Q: A tryptophan flanked by two phenylalanines marks one strand of this site, on a SnoaL-like domain-containing protein from Actinomycetes. The binder is a 65-residue minibinder.

Target: MTSTTTVIDRLVEAINAHDLDAIETCFAPGYSVTTPAHPARSFTGRENVRRNWEGILAAHPTVYARAESRVHSGDEIWAEWEYTSDVGEHGQFWFRGVAITVISQGVIESARFYVEPVDTEGSPVRW

Starting binder: SKELVKKAEREFKKIYEVGGKMMLDVEIETYYKHLMKKNPDLPDEDREEIKKIYEKYYNLSLKKN

This is the structural model for those sequences.
């Protein structure tokens, strides 16, 4: 039995429906995420995924997500993500980058997250 | 203006209270940058007061569980 629908597809649909229950169910209860470029942002527990999205949806009601250029490698899915919104009262929610998700039993068990805010201001690049 | 400073403090507090940890520091910074871009002619005193409020909530966001 072959299916082209993945938990990543479910997550994109859940985010774009702004459905917090559906978002949370995409993750294992003990979900963990690391953010190697910003270690302080790392967390555990899928209830914190829900809390993160609750805040985002409240502040940016037009936000939507895309996950493209996917590569399957063993239990991992590597994808280029974009989250974007209209410019609103709190600015624009706008992020791009790669997330690497470990899938187990149809849910996201863990992730490594390299997704960063998009900066279009033309400021000098700093290394 | 004092009215903008008061509004900014209310909005920073709201963002902090509603948000979860992972993106909260970025949300706080995003609002700050938006606010500064939208109000380029702010008096220096008001700009500094908003910056202090921003720094308070940014630091709180790093400690939120």
């Amino acid at each position: 039995m072959t299916s082209t629908t993945t938990v990543i597809d479910r997550l994109v649909e859940a985010i774009n429906a702004h459905d917090l229950d559906a978002i949370e169910t995409c993750f294992a209860p003990g979900y963990s995420v690391t953010t190697p470029a910003h270690p302080a942002r790392s967390f555990t527990g899928r209830e914190n995924v829900r809390r993160n999205w609750e805040g985002i949806l409240a502040a940016h009601p037009t936000v939507y997500a895309r996950a493209e250029s996917r590569v399957h490698s063993g239990d991992e899915i590597w994808a280029e993500w974009e989250y974007t919104s209209d410019v609103g009262e709190h600015g624009q929610f706008w992020f791009r980058g790669v997330a690497i998700t470990v899938i187990s039993q149809g849910v996201i068990e863990s992730a490594r997250f390299y997704v960063e805010p998009v900066d279009t201001e033309g400021s000098p690049v700093r290394w | 203006s004092k009215e903008l400073v008061k509004k900014a403090e209310r909005e920073f507090k709201k963002i902090y209270e509603v948000g979860g940890k992972m993106m909260l520091d970025v949300e706080i910074e995003t609002y700050y940058k938006h606010l500064m871009k939208k109000n380029p002619d702010l008096p220096d005193e008001d700009r500094e007061e908003i910056k202090k409020i921003y720094e308070k909530y940014y630091n709180l966001s790093l400690k939120k569980n």

What kind of evidence is there?

A: Every structure and every effect on binding comes from a model, with nothing measured in an assay. Each step mutates the template, meaning the best design so far, and is compared with it.

Q: Binder K37, on helix 2, forms a salt bridge with target E121. Is the K37N variant worth pursuing for binding?

A: Not for binding, which is predicted to be about the same, so the template stays. Asparagine finds no lasting partner on the target, suggesting that the salt bridge contributes little.

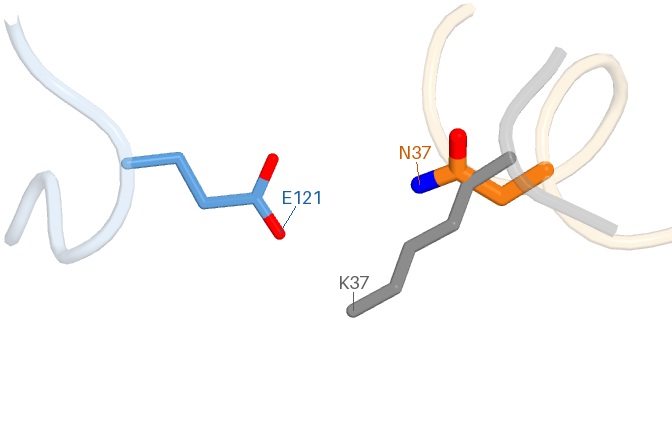
K37N beside target E121, with the old side chain gray, the new one orange and target residues blue. The close-ups each come from a single predicted structure, whose polar contacts are dashed; the description keeps to bonds found in a majority of the models.

Q: Binder E27, also on helix 2, hydrogen-bonds to target H60 and rests against F93. Should E27L be avoided?

A: No, it boosts predicted binding and enters the template. Leucine gives up the hydrogen bond but touches target I56 as well as F93, greasy neighbours that probably suit it better than a charged side chain. Binder V18 and T30 also reach target E54 and G91, and binder G20 gains a backbone hydrogen bond with target R51.

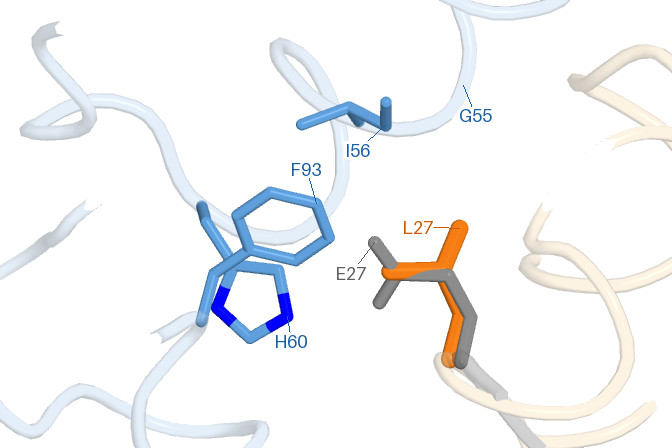
E27L among target G55, I56, H60 and F93.

Q: Binder G20 makes that bond from the loop between the helices. Binder H34 hydrogen-bonds to the backbone of target G88 and lies against H90 and G91. Assess whether G20A with H34F damages binding.

A: It does; predicted binding suffers badly, and the pair is dropped. Alanine touches target R51 and N52, and phenylalanine touches V87, H90 and G91, but both hydrogen bonds vanish. The loop may need glycine's flexibility, or position 34 a polar ring; the step cannot separate the two.

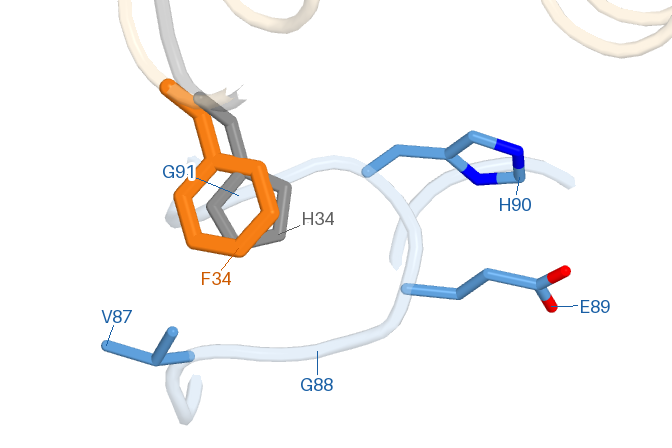
H34F against target V87, G88, H90 and G91.

Q: Binder L27 touches target I56 and F93, while binder K64 sits near the like-charged target R51. Is L27Y with K64S worth pursuing?

A: No, it is predicted to bind worse and is set aside. Tyrosine additionally reaches target F95, and serine has no settled contact, but binder V18 and G20 lose their hold. The larger ring may shift the binder, though either mutation could be responsible.

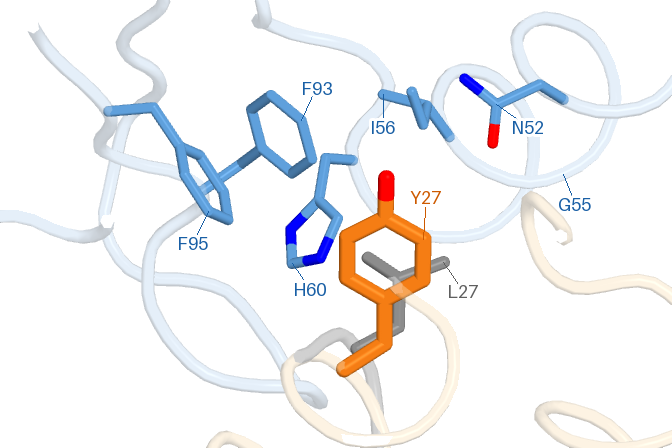
L27Y near target I56, F93 and F95.

Q: K64M alone also removes the binder's positive charge beside target R51. Should it be avoided?

A: Yes, computed binding drops, so lysine stays. Methionine only grazes R51. Binder K21 loses a hydrogen bond to the backbone of target A40, and binder M23 leaves target F113. Relieving repulsion might be expected to help, and the local contacts do not explain the decline.

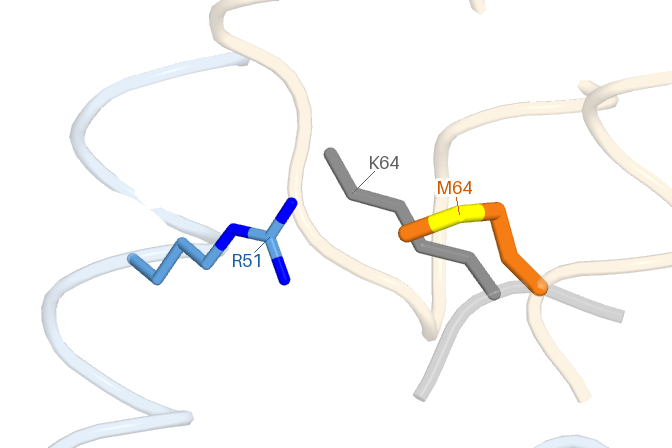
K64M next to target R51.

Q: Binder K33 has no regular partner on the target, whereas binder L27 meets target I56 and F93. Assess whether L27F with K33F damages binding.

A: It does, severely in the prediction, and neither is kept. The binder cannot be placed reliably, so there are no new contacts to interpret and no way to divide the blame.

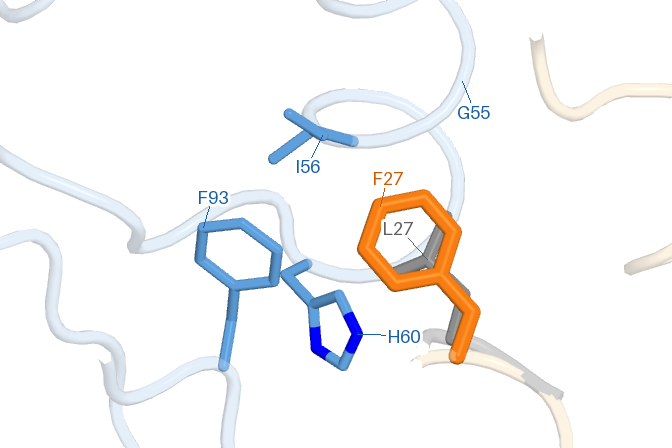
L27F with target G55, I56, H60 and F93.

Q: On helix 2, binder M23 touches target F93, F95 and F113, and binder V26 touches target F95 and P117. Is M23I with V26Y worth pursuing?

A: Yes, it is predicted to bind better, and both join the template. Isoleucine nestles against target N52, I56, F93 and F95. Tyrosine covers F93, F95 and P117 and hydrogen-bonds to the backbone of target Q92 and W94. Fuller coverage of the aromatic strand is a plausible reason, though this step credits only the pair.

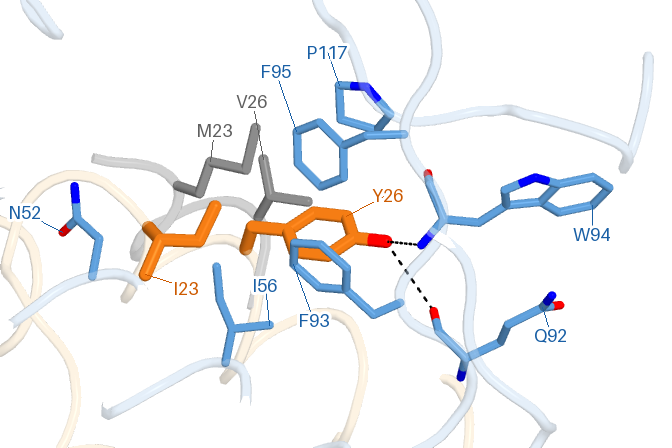
M23I and V26Y against target N52, I56, Q92, F93, W94, F95 and P117.

Q: Binder L27 now contacts target G55, I56 and F93. Should L27F on its own be avoided?

A: Yes, predicted binding drops sharply, and leucine remains. The ring keeps those neighbours and adds target H60, but binder V18 leaves target E54, and binder G20 and M22 lose backbone hydrogen bonds to target R51 and R41. It seems too bulky to fit without unseating the binder's loop.

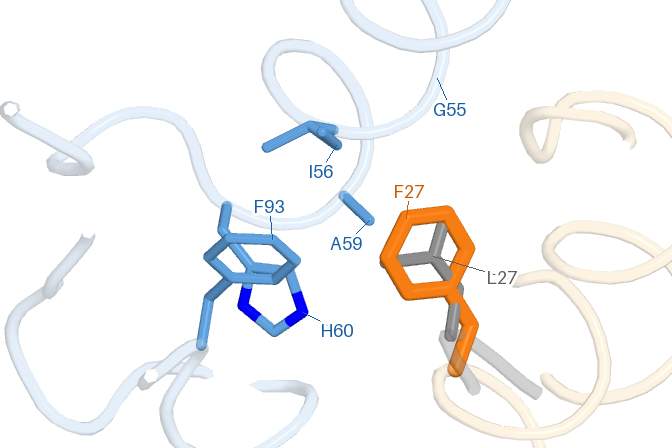
L27F among target G55, I56, H60 and F93.

Q: Binder M22 lies against target R41 and F43, with a backbone hydrogen bond to R41. Binder Y31 leans on target H90. Assess whether M22D with Y31Q damages binding.

A: It does; modelled binding suffers greatly, so the template stands. Aspartate still touches target F43 and makes backbone hydrogen bonds to R41 and N52, while glutamine hydrogen-bonds to H90. However, binder K7, E11 and G20 lose their bonds to target E89, H90 and R51. A charge beside F43 may be costly, but neither mutation is isolated.

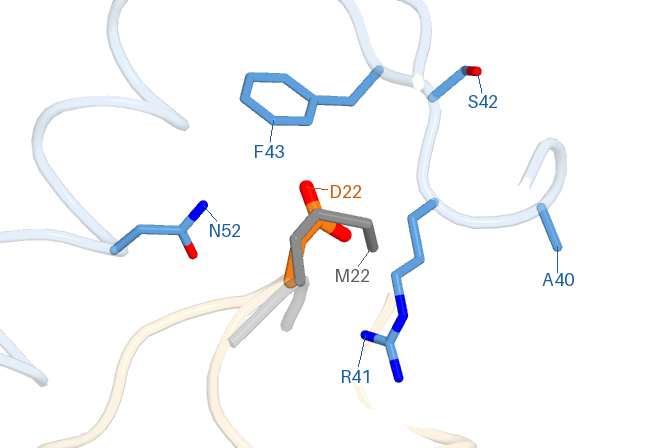
M22D near target R41, F43 and N52.

Q: Binder Y26 spans target F93, F95 and P117 and bonds to the backbone of Q92 and W94. Is Y26L worth pursuing?

A: No, it is predicted to bind far worse and is discarded. Leucine touches only target R41 and F95, and binder I23 slips off F95. The loss could reflect the missing ring, the missing hydrogen bonds, or both.

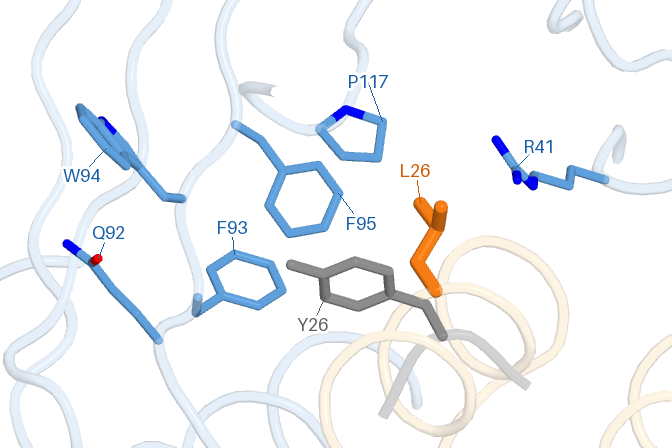
Y26L with target R41, Q92, F93, W94, F95 and P117.

Q: L27V shortens the binder side chain that meets target G55, I56 and F93. Should it be avoided?

A: Yes, predicted binding falls, and leucine is retained. Valine merely brushes target A59 and H60, and binder I23 again leaves target F95. Valine is probably too short for this space, and it also favors helices less than leucine does.

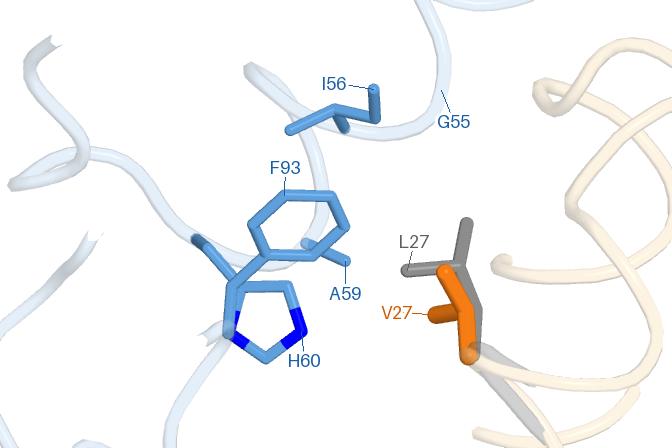
L27V near target I56, A59, H60 and F93.

Q: Binder V18, on helix 1, touches target E54, and binder L27 still meets target G55, I56 and F93. Assess whether V18I with L27F damages binding.

A: It does, by a large predicted margin, and both are dropped. Isoleucine touches target A58 instead, and phenylalanine adds A59 and H60. Binder G20 and M22 lose their backbone bonds, as with L27F alone. That mutation could account for the result, leaving the effect of V18I unclear.

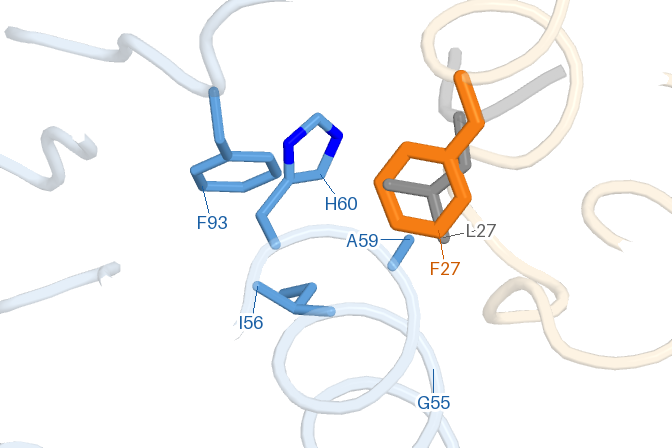
L27F against target G55, I56, A59, H60 and F93.

Q: Binder I23 sits among target N52, I56, F93 and F95. Is I23F worth pursuing?

A: Yes, it is expected to bind better and becomes part of the template. Phenylalanine has the same neighbours, but probably fills the space between them more completely. Binder K21 regains a backbone hydrogen bond to target N52, and binder M22 returns to target F113, although binder L27 lets go of target G55 and I56.

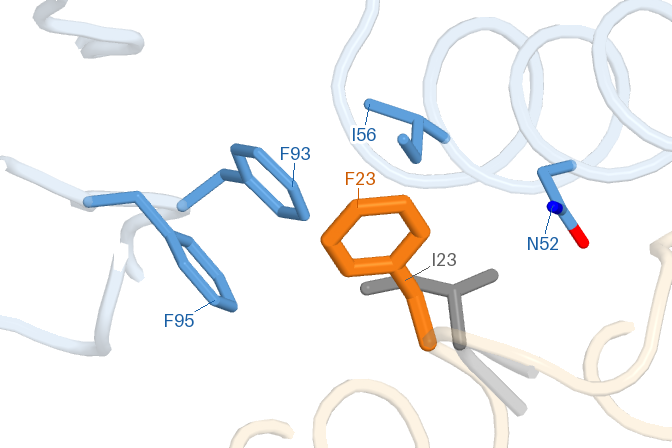
I23F among target N52, I56, F93 and F95.

Q: With F23 beside it, binder Y26 still covers target F93, F95 and P117 and bonds to Q92 and W94. Should Y26L be avoided in this setting?

A: Yes, computed binding drops, though less steeply than before, and tyrosine stays. Leucine again reaches only target R41 and F95. Binder F23 leaves target N52 and picks up Y83 and V115, which may partly compensate.

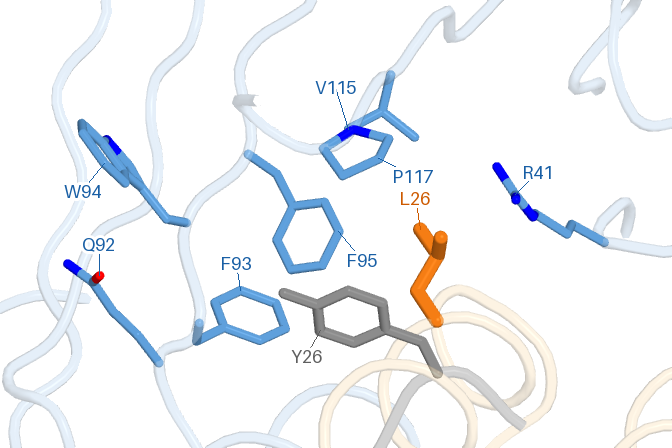
Y26L with target R41, F93, F95, V115 and P117.

Q: Binder Y31 rests on target H90. Assess whether Y31M damages binding.

A: It doesn't; predicted binding is stable, and the template is unchanged. Methionine also lies against H90, so a ring appears unnecessary here. Binder I15 moves from that histidine to target A58 and A59 with no evident net cost.

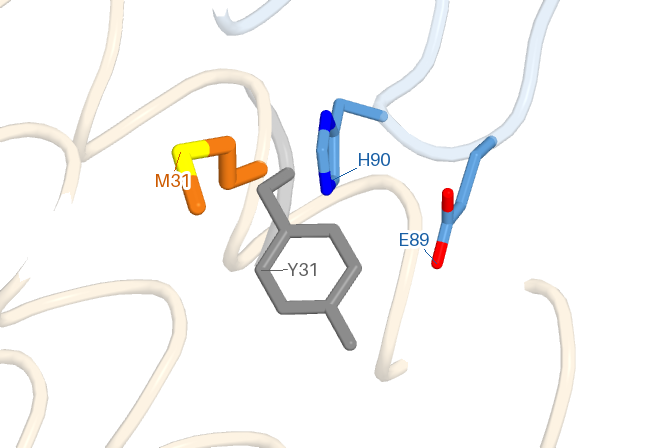
Y31M beside target E89 and H90.

Q: Y26F removes the hydroxyl from the binder residue that bonds to target Q92 and W94 and covers F93, F95 and P117. Is it worth pursuing?

A: Not for binding, which is predicted to be essentially level, so tyrosine is kept. Phenylalanine holds on to target F95 and P117 but loses the F93 contact and the hydrogen bonds. Since leucine fares worse, the ring seems to matter more than the hydroxyl.

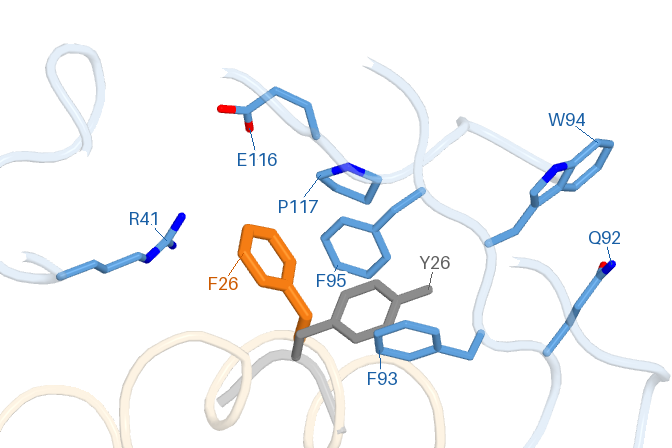
Y26F near target Q92, F93, W94, F95 and P117.

Q: Which design is best overall?

A: The one carrying M23F, V26Y and E27L. It is predicted to bind far better than the start, and its interface is modelled with confidence.

Final binder: SKELVKKAEREFKKIYEVGGKMFLDYLIETYYKHLMKKNPDLPDEDREEIKKIYEKYYNLSLKKN

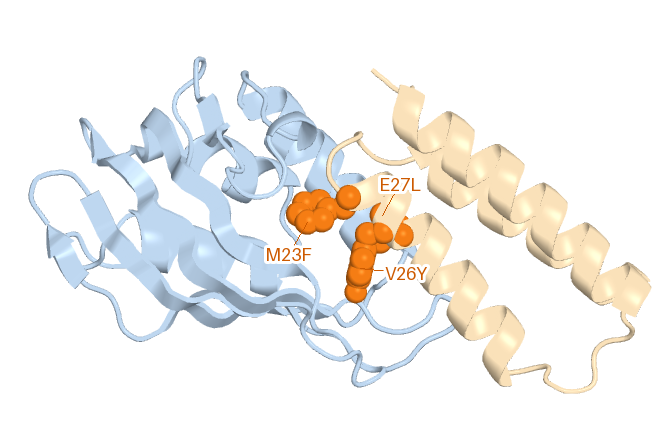
The final complex, with the target pale blue, the binder pale orange and side chains that differ from the start as orange spheres.

Q: What does this target want from a binder?

A: The predictions favor a hydrophobic cluster on binder helix 2, set against target I56, F93, F95 and P117. Position 23 prefers phenylalanine to isoleucine. Position 26 wants an aromatic ring, with tyrosine and phenylalanine about equal and leucine poorer. Position 27 favors leucine: glutamate and valine do less well, and every variant with a ring there loses ground.

Around that cluster, the best design uses binder G20, K21 and M22 for backbone hydrogen bonds to target R51 and N52, and binder D25 for a salt bridge to target R41. Binder K7, E11, I15, Y31 and H34 engage the target loop around H90. Position 31 tolerates methionine, and the salt bridge at 37 appears dispensable.

The predictions argue against K64M and counsel caution with G20A, H34F, M22D and Y31Q, although those four appear only in pairs. They also discourage bulk that gains local contacts while pulling the binder's loop away from the target.